# Shaping a minibinder against CntF

The binder covers a mostly helical surface that runs out to the C-terminus of CntF, the ATP-binding protein of a bacterial metal-staphylopine import system. Two helices of the 91-residue binder face this patch of hydrophobic, polar and charged side chains.

Target sequence: MIKIKDVEKSYQSAHVFKRRRTPIVKGVSFECPIGATIAIIGESGSGKSTLSRMILGIEKPDKGCVTLNDQPMHKKKVRRHQIGAVFQDYTSSLHPFQTVREILFEVMCQCDGQPKEVMEVQAITLLEEVGLSKAYMDKYPNMLSGGEAQRVAIARAICINPKYILFDEAISSLDMSIQTQILDLLIHLRETRQLSYIFITHDIQAATYLCDQLIIFKNGKIEEQIPTSALHKSDNAYTRELIEKQLSF

Starting binder: PPDLSPEEREDEIENALFLIREYSKQLLKLAALYQQAKEEGEEDSDEARKTKNRAEQIIRFMEARVQRLKELGLDNPEAEELIAAVREVLQ

Folding the sequences together gives this model.
Amino acid sequence: MIKIKDVEKSYQSAHVFKRRRTPIVKGVSFECPIGATIAIIGESGSGKSTLSRMILGIEKPDKGCVTLNDQPMHKKKVRRHQIGAVFQDYTSSLHPFQTVREILFEVMCQCDGQPKEVMEVQAITLLEEVGLSKAYMDKYPNMLSGGEAQRVAIARAICINPKYILFDEAISSLDMSIQTQILDLLIHLRETRQLSYIFITHDIQAATYLCDQLIIFKNGKIEEQIPTSALHKSDNAYTRELIEKQLSF
Amino acid sequence: PPDLSPEEREDEIENALFLIREYSKQLLKLAALYQQAKEEGEEDSDEARKTKNRAEQIIRFMEARVQRLKELGLDNPEAEELIAAVREVLQ
Repeated sequence: MIKIKDVEKSYQSAHVFKRRRTPIVKGVSFECPIGATIAIIGESGSGKSTLSRMILGIEKPDKGCVTLNDQPMHKKKVRRHQIGAVFQDYTSSLHPFQTVREILFEVMCQCDGQPKEVMEVQAITLLEEVGLSKAYMDKYPNMLSGGEAQRVAIARAICINPKYILFDEAISSLDMSIQTQILDLLIHLRETRQLSYIFITHDIQAATYLCDQLIIFKNGKIEEQIPTSALHKSDNAYTRELIEKQLSF
Repeated sequence: PPDLSPEEREDEIENALFLIREYSKQLLKLAALYQQAKEEGEEDSDEARKTKNRAEQIIRFMEARVQRLKELGLDNPEAEELIAAVREVLQ
């Protein structure tokens, strides 16, 4: 179980004459049990990317804690092989001078060395799970469409057999037809691999399609946390604004 | 899926119906825009292509809600008919 408790994060601006701290995450608490799918819905500048990095254990919070099974997530041995990540810009996870084969093999080697023949079969299986043929094994990231590159990034994330995957605006740069294909893939993978998702997005439609719980996030704070099944009953002004803008237009 | 209390079941039904209604409104608007583009010979324009792609996305989202209702023992033939009609327009 991932737990976020009273998490705060501020950054000091580089002012020549003044020290200023800009609060970005302002006391956030929630839980993500095994098997849960939770969307964190916020607009640009809400602090959701800072929150995502603290959930992943890449950044340590200034106050509060992020834990996995009551252990601190910022410790590498706690998060190792437990949580995968897929970002909007897949170049953060796909080295441009590595083939798809090399990208997947690098991750497999970190999971204790296996014979190359075993890794070859596993890599082909991973590609097929994300809807790509084995012909993609020798392609470089710049030879892939955005949708194909994101499928490879998803394959990389599931390669470690994680319990959790965090998606940080993972479909936002994709065409709508490709977005739907990726969302359907994520639904399928959730079932076949029994995954838990933290889905960070600005898109309430995608969030309601994929996730069972919605966290409405604004200005570094949780505005509302509701089951997706209760969205129609929300009286929160910001949630109603998002519905009006994105569902009802 | 876990067993639902009667209250949880009712909430899921109401939410699915709410989403189907909102998607139906979007879909009707998108279908009308695309039909107009076809009548004007502009179905290959960037605007028409975006309209079609969005309509297909909304159909997929709406189908998921219809399927959820079926899992709860409820049919929605009006939604299924709208989806079929709009698919015909999008061809």

The structures and binding effects described here, however plausible, are computed predictions and not measurements. Each variant is made from, and compared with, the current lead: the best design up to that point, initially the starting binder.

## 1. Arg65Lys

Arg65, on the binder's second helix, only grazes the target's Thr208 and Tyr209. If the binder carried Arg65Lys, would it bind more strongly?

No, predicted binding stays about the same, and the mutation is not kept. Lysine still brushes Thr208. Exchanging one long, positive side chain for another probably matters little where contact is so light.

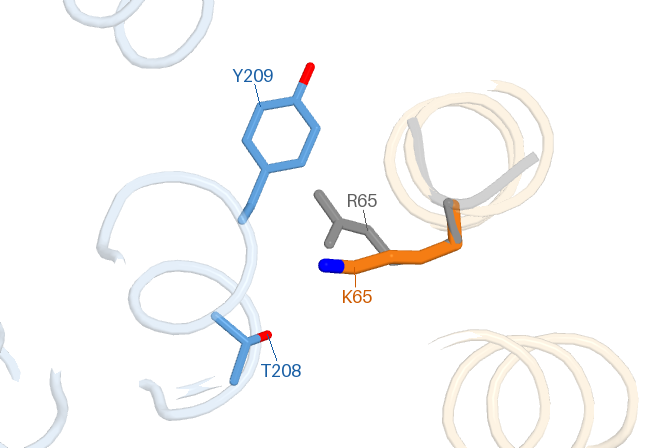
Arg65Lys beside the target's Thr208 and Tyr209, with the old side chain in gray, the new one in orange and target residues in blue. Here and below, any dashes link polar atoms that lie close in one sampled model; some don't hold up in repeat predictions, and the text doesn't count them.

## 2. Asp11Ile

Asp11, on the binder's first helix, forms a salt bridge with the target's Lys233. How does Asp11Ile alter the interaction?

The predicted interaction is diminished, so aspartate stays. The model cannot place this variant reliably. A likely reason is that isoleucine offers the charged tip of Lys233 no polar partner.

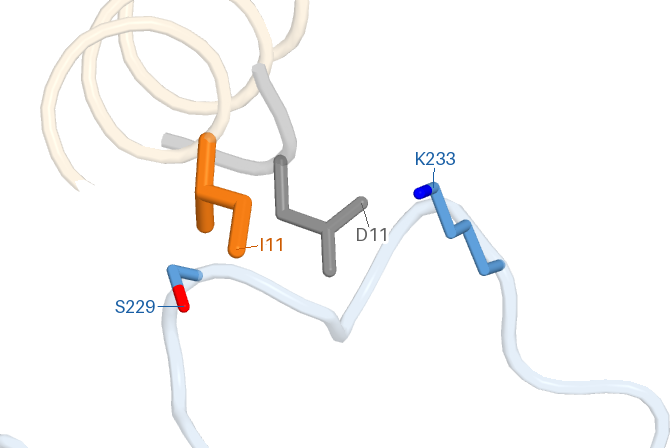
Asp11Ile with the target's Ser229 and Lys233.

## 3. Phe61Leu

Phe61, on the binder's second helix, rests against the target's Leu183, Gln205 and Tyr209. After the Phe61Leu mutation, does binding go down?

Yes, predicted binding drops sharply, and the variant is set aside. No dependable bound arrangement emerges. Leucine is hydrophobic too, but it is smaller and branched, and probably cannot fill the space that a flat ring occupies.

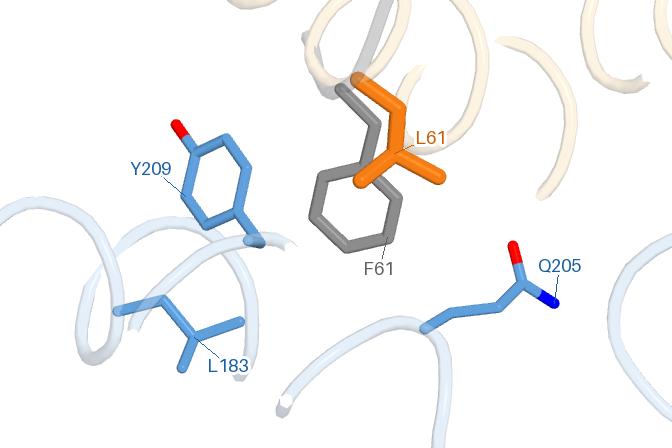
Phe61Leu laid onto the earlier design's pose, with the target's Leu183, Gln205 and Tyr209.

## 4. Phe61Tyr

The binder's Phe61 sits among the target's Leu183, Gln205 and Tyr209. Would Phe61Tyr make binding stronger?

Yes, it is predicted to, and this variant becomes the current lead. Tyrosine keeps the same neighbors. Elsewhere, the binder's Leu33 meets the target's Phe249, while the binder's Tyr23 leaves the target's Leu247. Together with the leucine result, this suggests that the site favors an aromatic ring. The added hydroxyl shows no hydrogen bond to the target, so the local contacts do not explain the gain.

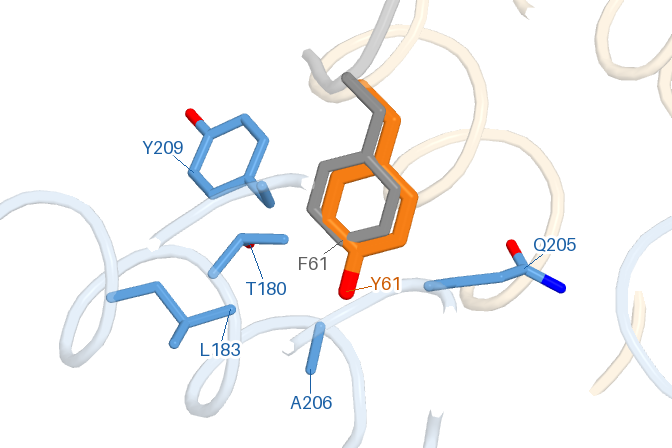
Phe61Tyr among the target's Thr180, Leu183, Gln205, Ala206 and Tyr209.

## 5. Phe18Ile

Phe18, on the binder's first helix, lies against the target's His232. What does Phe18Ile do to the interaction?

It greatly diminishes the predicted interaction, and phenylalanine stays. The variant's position on the target becomes uncertain. An aromatic ring can give histidine a broad face to lean on, which the shorter, branched isoleucine presumably cannot.

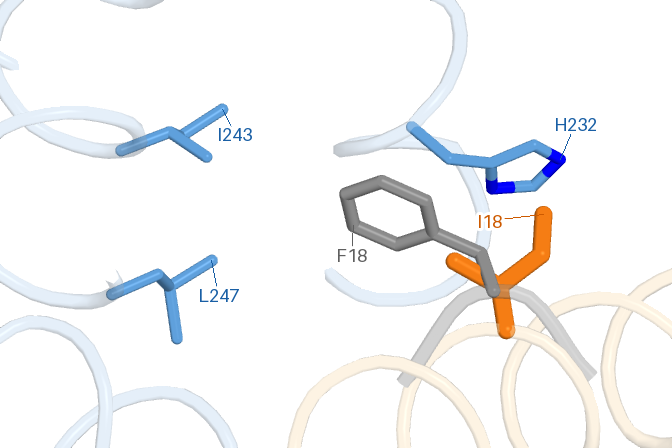
Phe18Ile near the target's His232, Ile243 and Leu247.

## 6. Gln57Glu

Gln57, on the binder's second helix, touches the target's Met176 and hydrogen-bonds to its Gln179. Does binding fall after Gln57Glu?

Yes, it falls steeply in the prediction, and the mutation is dropped. The model settles on no trustworthy complex. Glutamate has nearly the same shape as glutamine, so the likely trouble is chemical: it cannot donate a hydrogen bond, and it puts a negative charge beside a hydrophobic methionine.

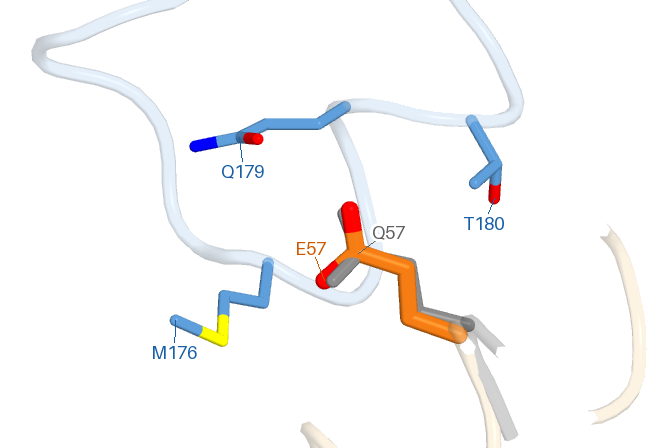
Gln57Glu with the target's Met176, Gln179 and Thr180.

## 7. Arg54Tyr

Arg54, on the binder's second helix, leans on the target's Met176. With Arg54Tyr, would binding get stronger?

No, computed binding is about the same, and the current lead stands. Tyrosine keeps the Met176 contact, reaches the target's Phe249 and hydrogen-bonds to its Gln205. The binder's Asn15 and Leu19 also gain contacts, while its Leu33 loses Phe249. A richer set of contacts does not necessarily improve a design.

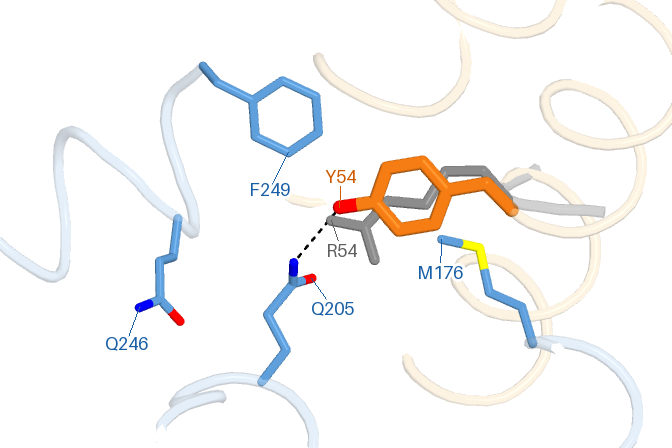
Arg54Tyr with the target's Met176, Gln205, Gln246 and Phe249.

## 8. Glu22Pro

In the current lead, Glu22 on the binder's first helix just skims the target's Leu247 and Ser248. How does Glu22Pro change the interaction?

It leaves the predicted interaction essentially unaltered and is not carried forward. Proline nestles against Leu247. The binder's Asn15 and Phe18 gain contacts, while its Gln26, Lys29 and Leu33 lose some with the end of the target chain. Proline usually strains a helix, so the tolerance is surprising; the gains and losses may simply offset each other.

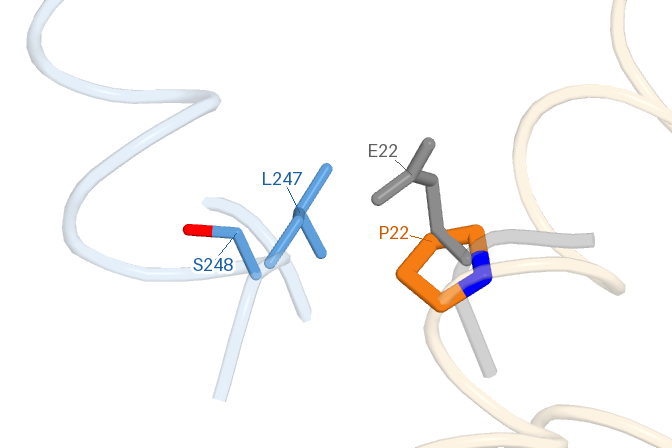
Glu22Pro beside the target's Leu247 and Ser248.

## 9. Arg60Tyr

Arg60, on the binder's second helix, lies against the target's Thr180 and forms a salt bridge with its Asp184. After Arg60Tyr, does binding go down?

Yes, predicted binding goes down, so arginine stays. Tyrosine touches both residues and hydrogen-bonds to Asp184, and the binder's Arg65 gains a hydrogen bond to the backbone of the target's Thr208. Even so, a neutral hydroxyl appears to be a poor replacement for a positive charge opposite aspartate.

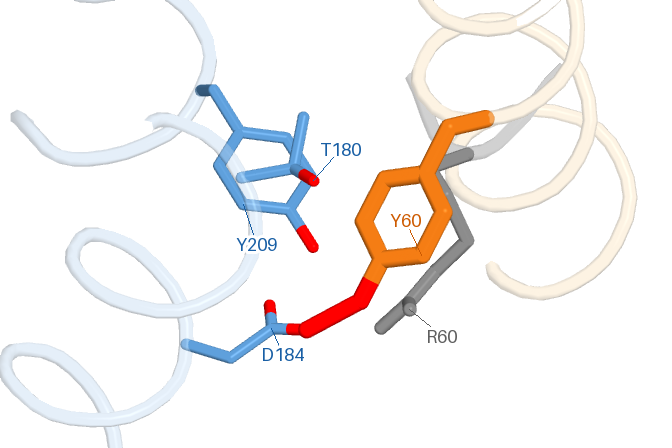
Arg60Tyr with the target's Thr180, Asp184 and Tyr209.

## 10. Leu19Met

Leu19, on the binder's first helix, hardly reaches the target's Leu247. If the binder carried Leu19Met, would binding strengthen?

Yes, modelled binding strengthens, and this variant becomes the current lead, with Tyr61 retained. Methionine settles against Leu247, probably because its longer, flexible chain spans the gap. The binder's Tyr23 also regains Leu247, and its Asn15 hydrogen-bonds to the target's His232 and Thr228 backbone. The binder's Glu14, Gln26 and Leu33 give up contacts, so the benefit may partly reflect a wider adjustment of the helix.

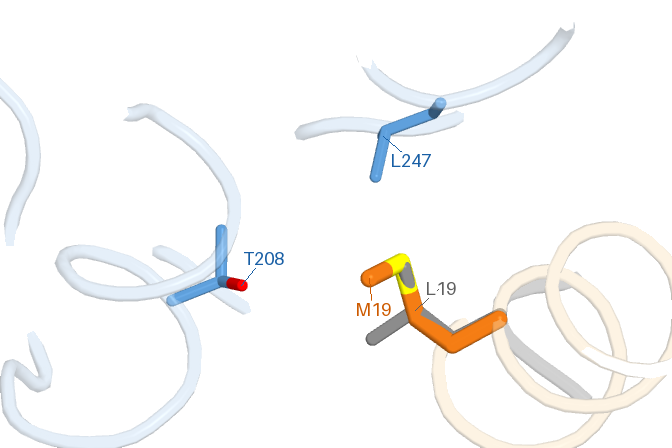
Leu19Met near the target's Thr208 and Leu247.

## 11. Ala64Gln

Ala64, on the binder's second helix, touches the target's Tyr209. How does Ala64Gln alter the interaction?

The predicted interaction is enhanced, and Gln64 joins Met19 and Tyr61 in the current lead. Glutamine keeps contact with Tyr209 and adds a hydrogen bond to its backbone, which alanine's methyl group cannot make. That bond plausibly accounts for the gain, although the binder's Arg65 loses its own to the backbone of the target's Thr208.

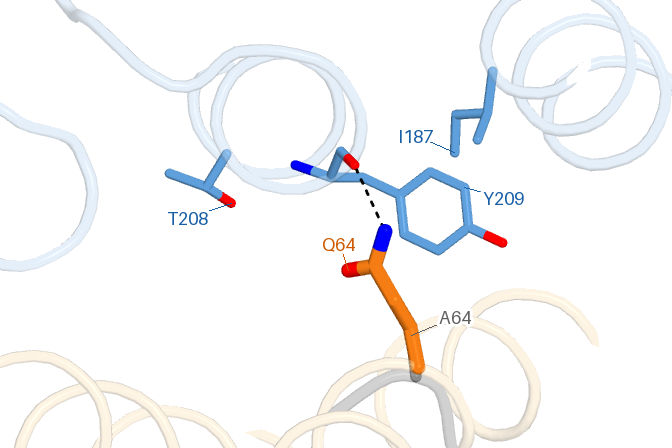
Ala64Gln with the target's Ile187, Thr208 and Tyr209.

## 12. Asp11Thr

The binder's Asp11 forms its salt bridge with the target's Lys233 in the current lead too. Does binding decline after Asp11Thr?

No, it stays level in the prediction, and aspartate is retained. Threonine rests against Lys233 and hydrogen-bonds to it. Isoleucine, tried in the starting binder, is similarly branched but has no hydroxyl. The comparison suggests that this lysine needs a polar partner, though not necessarily a charged one.

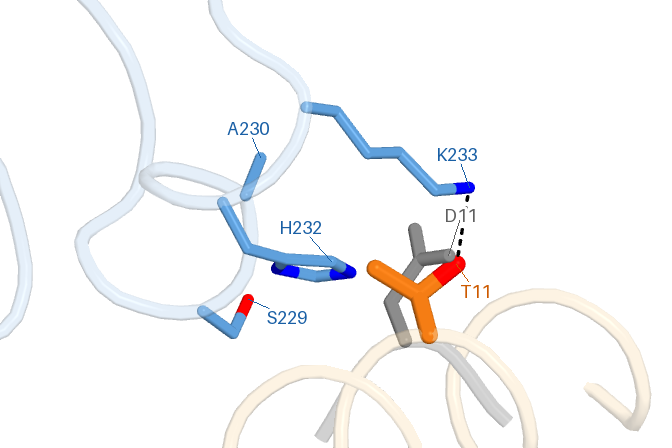
Asp11Thr with the target's Ser229, Ala230, His232 and Lys233.

## 13. Arg60Tyr alongside Met19 and Gln64

The binder's Arg60 now touches and hydrogen-bonds to the target's Tyr209, besides contacting Thr180 and pairing with Asp184. Would Arg60Tyr strengthen binding in this setting?

No, predicted binding weakens severely, and the current lead is unchanged. This time the model finds no credible placement. The same mutation costs more here than before, perhaps because arginine now ties Asp184 and Tyr209 together and there is more to lose.

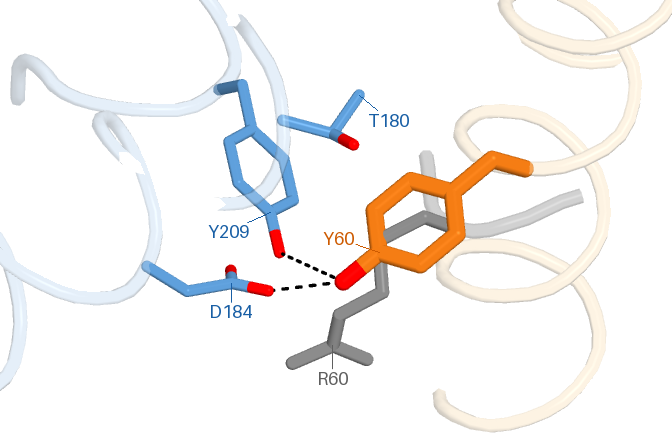
Arg60Tyr in the design carrying Met19 and Gln64, with the target's Thr180, Asp184 and Tyr209.

## 14. Asp46Pro

Asp46, early in the binder's second helix, makes no lasting contact with the target. What effect does Asp46Pro have on the interaction?

The computed interaction is about the same, and the mutation is not kept. Proline also stays clear of the target. Distance from the interface probably explains the tolerance, and proline is generally easier to accommodate near the start of a helix.

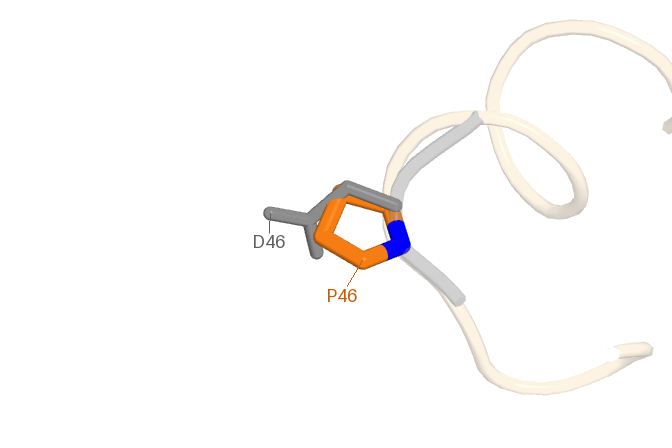
Asp46Pro, with no target residue close enough to be drawn.

## 15. Glu22Asp

The binder's Glu22 now touches the target's Ser248 and hydrogen-bonds to it. After Glu22Asp, does binding go down?

Yes, predicted binding drops sharply, so glutamate stays. The shorter aspartate lies against the target's Leu247 instead. The binder's Met19 and Tyr23 both lose Leu247, and its Gln26 touches that residue but no longer hydrogen-bonds to its backbone. Losing Ser248 is unlikely to be the whole explanation, since proline is tolerated here in an earlier lead. More likely, a charge beside Leu247 disturbs the surrounding hydrophobic packing.

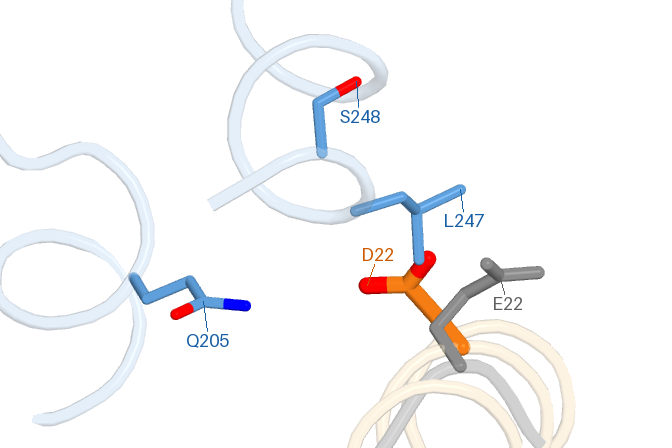
Glu22Asp with the target's Gln205, Leu247 and Ser248.

## What does this target want from a binder?

The best design carries Leu19Met, Phe61Tyr and Ala64Gln. It is predicted to bind far better than the starting binder, and its interface is modelled with confidence.

Final binder: PPDLSPEEREDEIENALFMIREYSKQLLKLAALYQQAKEEGEEDSDEARKTKNRAEQIIRYMEQRVQRLKELGLDNPEAEELIAAVREVLQ

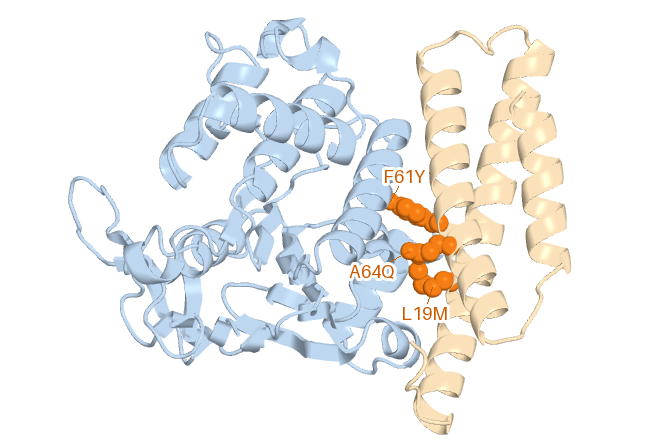
The whole final complex, with the target in pale blue, the binder in pale orange and the side chains that differ from the start as orange spheres.

On the binder's second helix, the predictions favor an aromatic ring at position 61, preferably tyrosine, against the target's Leu183, Gln205 and Tyr209. Around it, they favor arginine at 60 for the target's Asp184, neutral glutamine at 57 for its Met176 and Gln179, and glutamine at 64 to reach its Tyr209 backbone.

On the first helix, they favor phenylalanine at 18 against the target's His232, methionine at 19 against its Leu247, and a polar partner at 11, aspartate or threonine, for its Lys233. Glutamate at 22 suits the target's Ser248. Binder positions 46, 54 and 65 tolerate the substitutions tried, without gain.

The predictions argue against trading the rings at 18 and 61 for branched aliphatic side chains, removing the positive charge at 60, or leaving position 11 without a polar group. They also disfavor glutamate at 57 and aspartate at 22, conservative-looking changes that place a negative charge next to a hydrophobic target residue.